Student: The target is a DUF1795 domain-containing protein from Enterobacterales: MYHFNEGTIDLPDEWKDVTINVLSTSENDAGGLSFTISRDTPPWGMAFREFAEREITLLSTQLKNFSEIERVRDPLDNYESVSCEFSWSSTQGNIHQLMFFVSAAKNVLILNATMPALLSESQKALILSLLNTLVLRDK

The starting design is an 89-residue minibinder: SREEAERAKIRLQNYIALAEIVAEPQRLGLTLERITVRERREGDDIYLVFSLLLRRGDDEFTVTFSYDVDTREFSYDGEEITLRDAFNR

How does it sit on the target?

Tutor: Mostly through its first helix. Binder Arg11 pairs with target Asp40, binder Leu12 and Ile16 cover a hydrophobic patch around target Leu59 and Trp88, and binder Gln26 and Arg27 hydrogen-bond to the target's backbone. All structures and binding outcomes here are computed, with no experiment behind them.

Student: In this parent, Leu12 touches target Leu58, Leu59 and Gln62, while Gln26 hydrogen-bonds to target Gly32, Ser34 and Thr114. Binder Ser66 and Tyr67 make no lasting contact. Are L12T, Q26A, S66G and Y67F together predicted to strengthen or weaken the complex?

Tutor: Weaken it. No reliable pose emerges, so there are no new contacts to interpret. Losing Gln26's hydrogen bonds or putting flexible glycine into a binder strand could hurt, but neither is isolated.

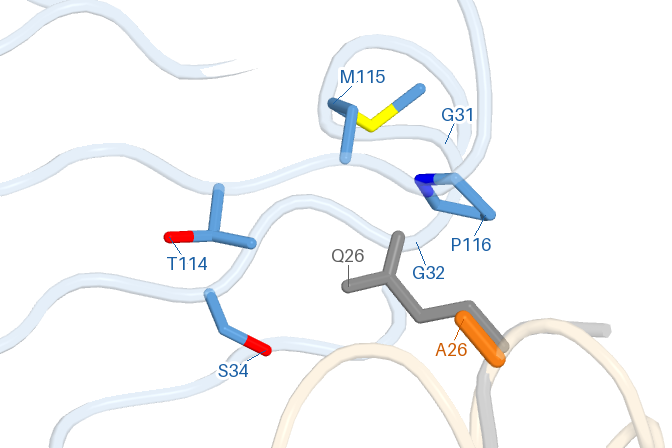
Q26A near target Gly32, Ser34 and Thr114, with the old side chain gray, the new one orange and target residues blue. Only one of the repeated predictions is pictured each time, with dashes for its possible hydrogen bonds; the text counts only contacts that most of the models share.

Student: Binder Arg7 lies near target Lys16, another positive charge. What would you expect R7Q to do to binding, if anything?

Tutor: Probably nothing, so the parent stays. Glutamine only grazes that lysine, and the repulsion it removes is presumably minor.

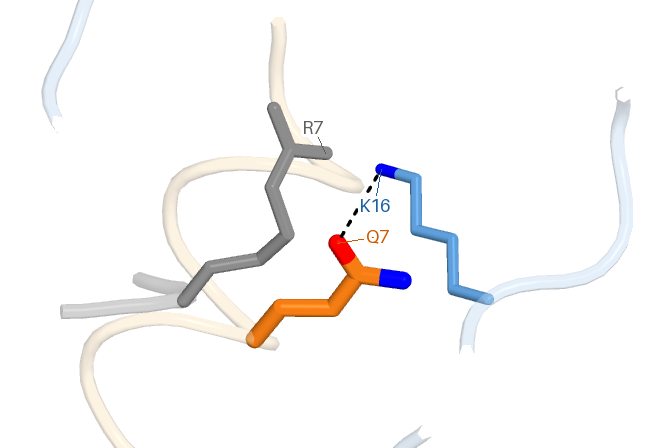
R7Q beside target Lys16.

Student: Binder Ile16 rests against target Leu63 and Trp88, and binder Glu24 brushes target Gln92. Should I16F with E24H go into affinity maturation?

Tutor: No; the pair is predicted to undermine binding severely, leaving no dependable pose. Phenylalanine may be too bulky for the space isoleucine fills, though E24H could share the blame.

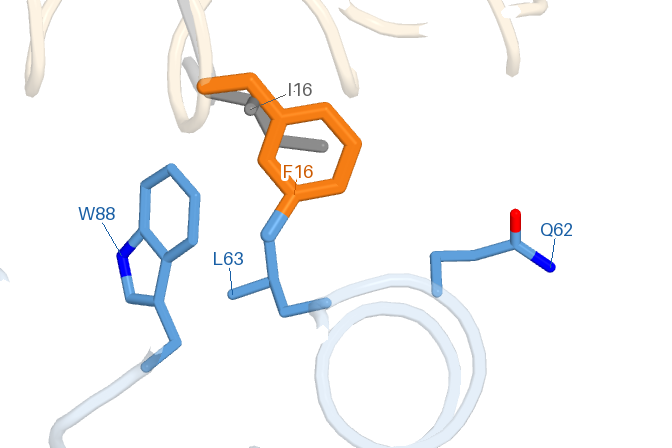
I16F with target Gln62, Leu63 and Trp88.

Student: Consider L12T, Y15R, E24G and V69I. Binder Leu12 covers the target's leucines, Tyr15 meets target Ile110, Glu24 skims target Gln92, and Val69 has no steady partner. Is this design modelled as stronger or weaker than the parent?

Tutor: Neither; predicted binding is equivalent, and it is not kept. Binder Thr12 hydrogen-bonds to target Glu55, and Arg15 forms salt bridges with target Asp40 and Glu55. Lost hydrophobic contact, or glycine in the helix, may offset those gains.

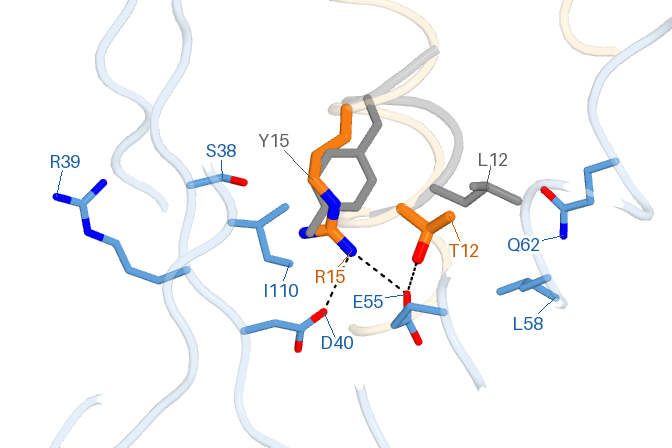
Y15R and L12T with target Asp40, Glu55, Leu58 and Ile110.

Student: Binder Asn14 has no stable contact, and Leu12 still lies against the target's leucines. Rate L12T with N14R as positive, negative or null for predicted affinity.

Tutor: Strongly positive, most likely, and this becomes the parent. Binder Arg14 forms a salt bridge with target Asp40. Thr12 hydrogen-bonds to target Glu55 while touching target Leu58 and Leu59, and binder Arg11 now settles against target Phe51 and Glu55. Added positive charge plausibly suits this acidic patch, and threonine offers both a hydroxyl and a methyl at its hydrophobic border. This design alone cannot divide the credit.

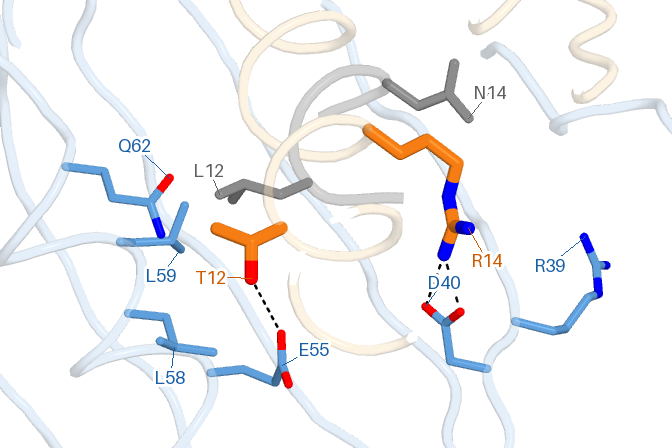
L12T and N14R with target Asp40, Glu55, Leu58 and Leu59.

Student: Binder Gln26 now hydrogen-bonds to the backbone of target Thr114 and touches target Pro116. Does Q26M strengthen or weaken the modelled complex?

Tutor: It does neither, so glutamine stays. Methionine lies against target Ser34, Met115 and Pro116, perhaps making up in packing for the lost hydrogen bond.

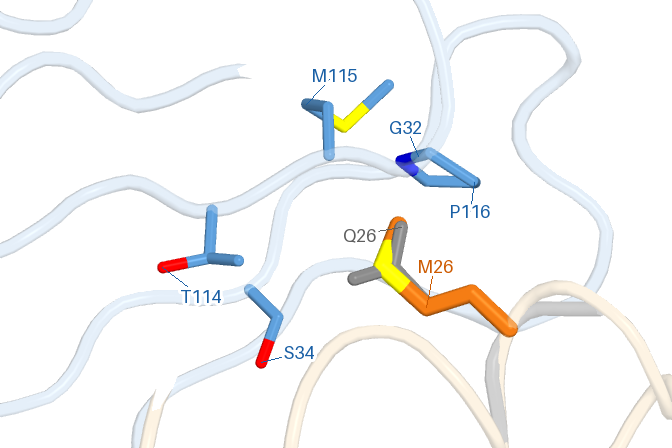
Q26M among target Ser34, Thr114, Met115 and Pro116.

Student: Binder Arg11 bridges target Asp40 and Glu55, and Tyr15 hydrogen-bonds to that aspartate while contacting target Leu59, Met99 and Ile110. Binder Ala19 meets target Ile95, and binder Ile35 pairs backbones with target Ile20. What would you expect from R11K, Y15M, A19V and I35M?

Tutor: Probably weaker binding. Binder Lys11 keeps only the aspartate bridge, Met15 shifts to target Ile20, and Met35 loses the backbone pairing, although Val19 adds target Gln97. Binder Arg14 also loses its salt bridge. The charged network seems to loosen, but no single substitution can be blamed.

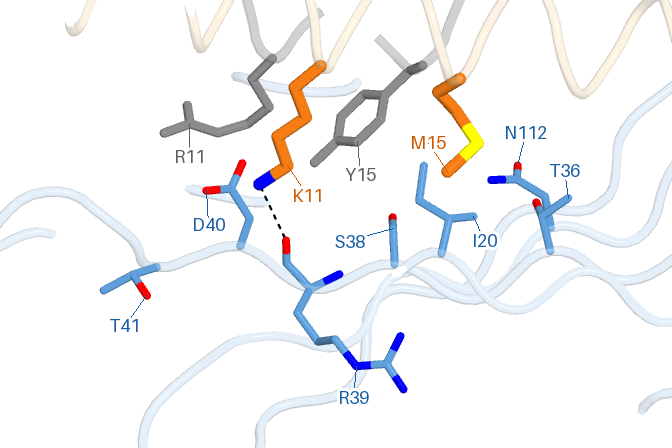
Y15M and R11K with target Ile20, Arg39 and Asp40.

Student: Besides its salt bridges, binder Arg11 leans on target Phe51, while binder Glu20 lies against target Trp88, Ser90 and Ile95. Should R11I with E20N go forward?

Tutor: No; predicted binding falls sharply. Binder Asn20 hydrogen-bonds to target Ser90, but Ile11 hardly reaches target Asp40, and binder Arg14 loses its bridge. The missing charge pairs are a likely cause, possibly compounded by lost contact with target Trp88.

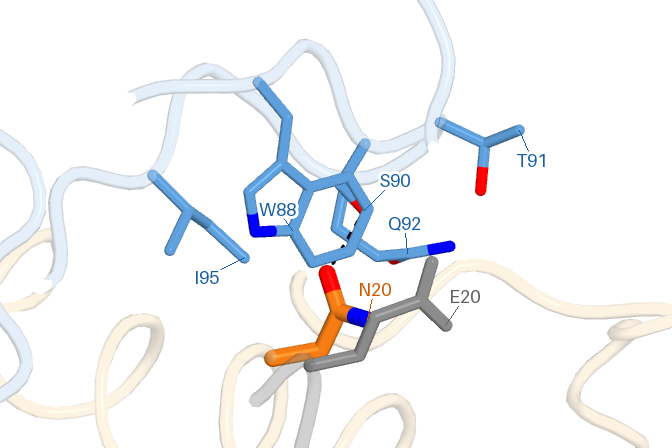
E20N near target Trp88, Ser90, Gln92 and Ile95.

Student: R11V alone replaces that arginine between target Asp40 and Glu55. Is the prediction a stronger binder than the parent, or a weaker one?

Tutor: A weaker one. Valine touches the aspartate but cannot form a salt bridge, and binder Arg14's bridge disappears too. This suggests that Arg11 also helps hold its neighbour in place.

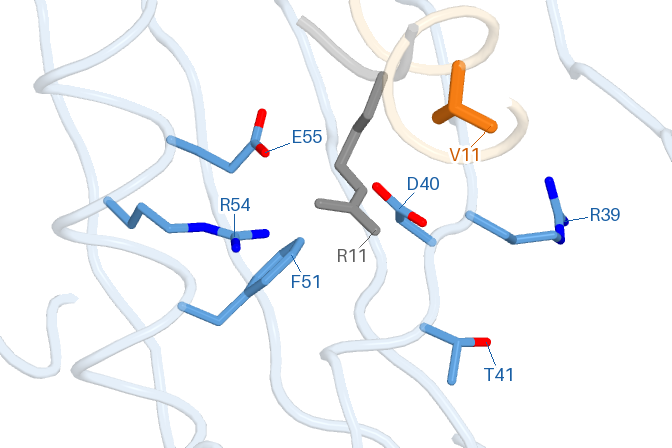
R11V with target Asp40, Phe51 and Glu55.

Student: Binder Arg14 pairs with target Asp40. Rate R14L as positive, negative or null for computed affinity.

Tutor: Strongly negative, most likely. Leucine contacts target Ile20 instead, and binder Arg11 and Thr12 both lose their bonds to target Glu55. Arg14 appears to support the whole polar cluster, which one hydrophobic contact cannot replace.

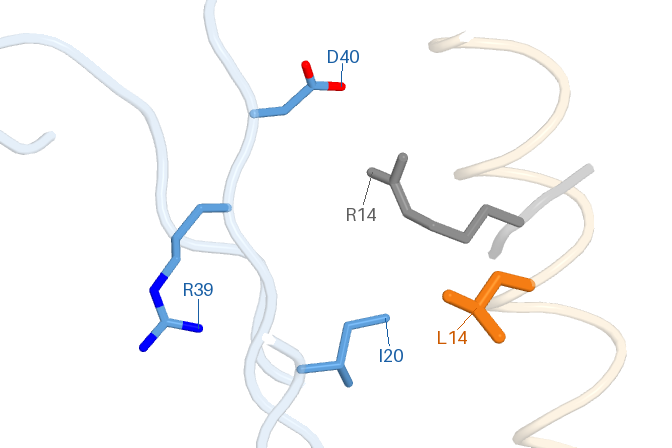
R14L with target Ile20, Arg39 and Asp40.

Student: Binder Thr12 hydrogen-bonds to target Glu55 beside the leucines, and binder Val22 touches target Thr114. Do T12N and V22S strengthen or weaken the predicted complex?

Tutor: They do neither, and the parent stands. Asparagine drops the hydrogen bond but still meets target Leu58 and Leu59, while serine keeps valine's contact. That hydrogen bond therefore looks dispensable.

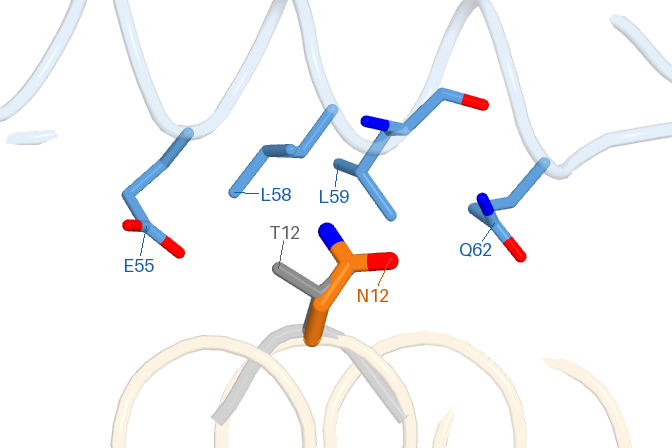
T12N beside target Glu55, Leu58 and Leu59.

Student: Binder Glu4 touches target Pro43 and forms a salt bridge with target Arg54. What would you expect E4V to do to binding?

Tutor: Probably nothing, so it is left out. Valine retains the proline contact without the bridge. A charge pair at the rim may be worth little because water competes for it.

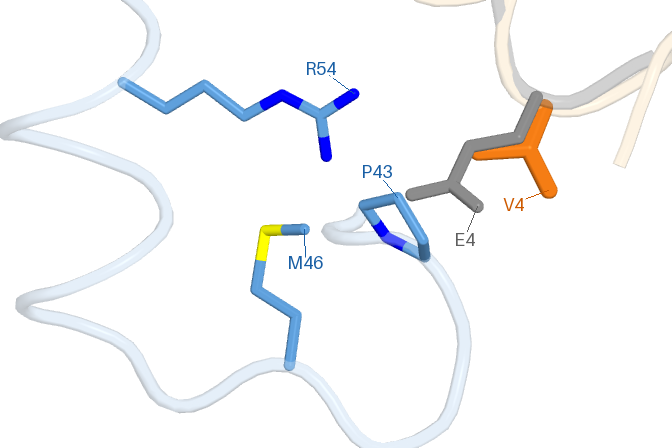
E4V near target Pro43 and Arg54.

Student: Binder Tyr15 hydrogen-bonds to target Asp40 and rests against target Glu55, Leu59, Met99 and Ile110. Should Y15R by itself go into affinity maturation?

Tutor: Yes; it is predicted to boost binding and joins the parent. Arginine bridges both acids while still touching target Leu59 and Ile110. Its charged tip and long aliphatic stem seem to suit this mixed surface. The earlier neutral design containing Y15R lacks Arg14 and carries other substitutions, so context may hide the benefit there.

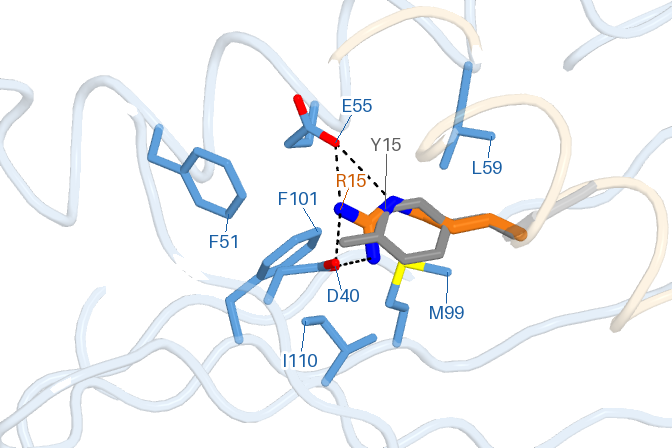
Y15R among target Asp40, Glu55, Leu59 and Ile110.

Student: Binder Gln13 hydrogen-bonds to target Gln62, while binder Lys9, Phe65 and Phe74 have no persistent contact in this parent. Do K9H, Q13M, F65L and Y-for-Phe substitution F74Y give a stronger or weaker predicted binder?

Tutor: A stronger one, and all are carried forward. Binder Met13 lies against target Gln62, Tyr74 just grazes target Gln92, and His9 and Leu65 remain without steady partners. Elsewhere, binder Arg11, Thr12 and Ala19 gain packing with target Glu55, Gln62 and Ile95, respectively. The helix may seat better, but the contacts do not reveal which substitution is responsible.

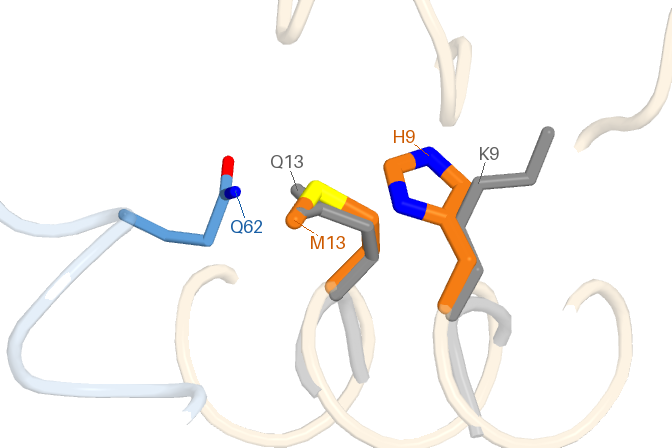
Q13M and K9H with target Gln62.

Student: Binder Arg27 hydrogen-bonds to the backbone of target Gln92, Gly93 and Asn94, and binder Ser66 has no regular partner. Rate R27W with S66A for expected affinity.

Tutor: Null, most likely, so neither is adopted. Tryptophan spreads over target Gln92, Gly93, Ile95 and Pro116, while binder Arg15, Ile16 and Ala19 lose some packing. The ring's broad contact may roughly balance these losses and the missing hydrogen bonds.

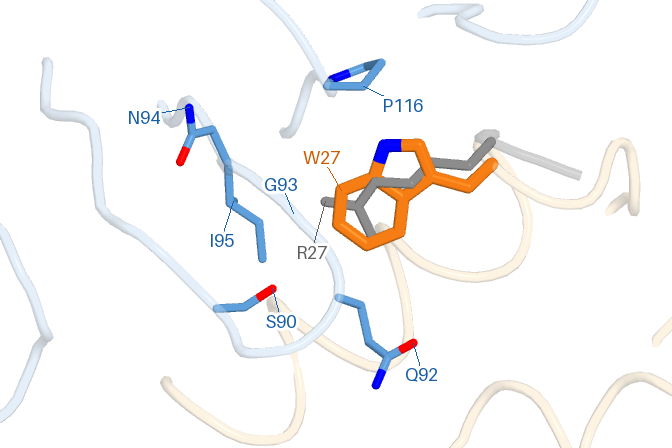
R27W with target Gln92, Gly93, Ile95 and Pro116.

Student: Binder Arg11 now touches target Asp40, Phe51 and Glu55, forming a salt bridge with the glutamate. Does R11K alone strengthen or weaken the modelled complex?

Tutor: It weakens it, so arginine stays. Lysine pairs with the aspartate and leaves the other partners, while binder Arg14 loses its bridge and Thr12 loses target Leu58. Charge alone seems insufficient; arginine's reach and broad guanidinium group probably matter.

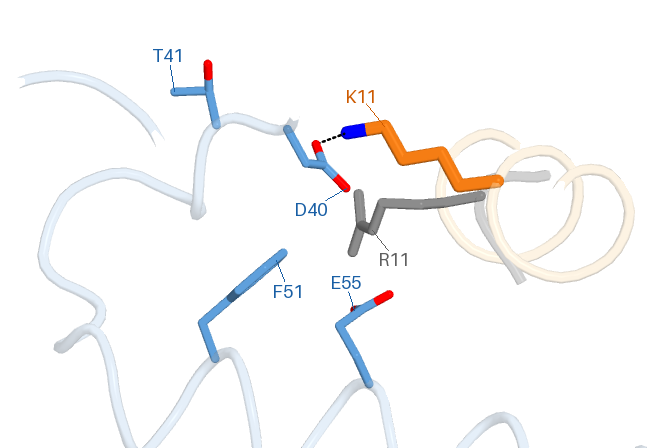
R11K with target Asp40, Phe51 and Glu55.

Student: Which design comes out best overall?

Tutor: The one carrying K9H, L12T, Q13M, N14R, Y15R, F65L and F74Y. It has a confidently modelled interface and is predicted to bind far better than the start.

Its sequence is: SREEAERAHIRTMRRIALAEIVAEPQRLGLTLERITVRERREGDDIYLVFSLLLRRGDDEFTVTLSYDVDTREYSYDGEEITLRDAFNR

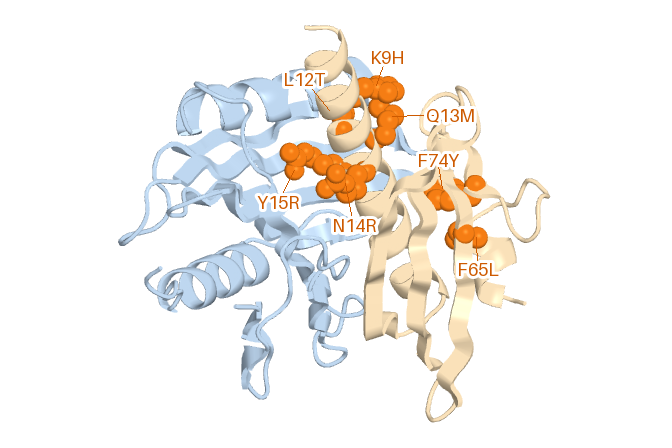
The whole final complex, with the target pale blue, the binder pale orange and side chains that differ from the start as orange spheres.

Student: What does this target want from a binder?

Tutor: The predictions favor arginines at binder positions 11, 14 and 15, facing target Asp40 and Glu55. Beside them, threonine or asparagine at binder position 12 fits against the target's leucines, and methionine at 13 belongs to a favorable combination.

The best model also keeps binder Ile16 against target Leu63 and Trp88, and binder Glu20 against target Trp88 and Ser90. Binder Ile35 and Val37 pair backbones with target Ile20 and Val18. These look worth preserving, although none is tested alone. Binder positions 4, 7, 26 and 27 seem more tolerant, with 26 and 27 accepting either hydrogen bonding or hydrophobic packing.

The predictions argue against hydrophobic replacements at binder positions 11 and 14, against even lysine at 11, and, less certainly, against a bulky aromatic at 16.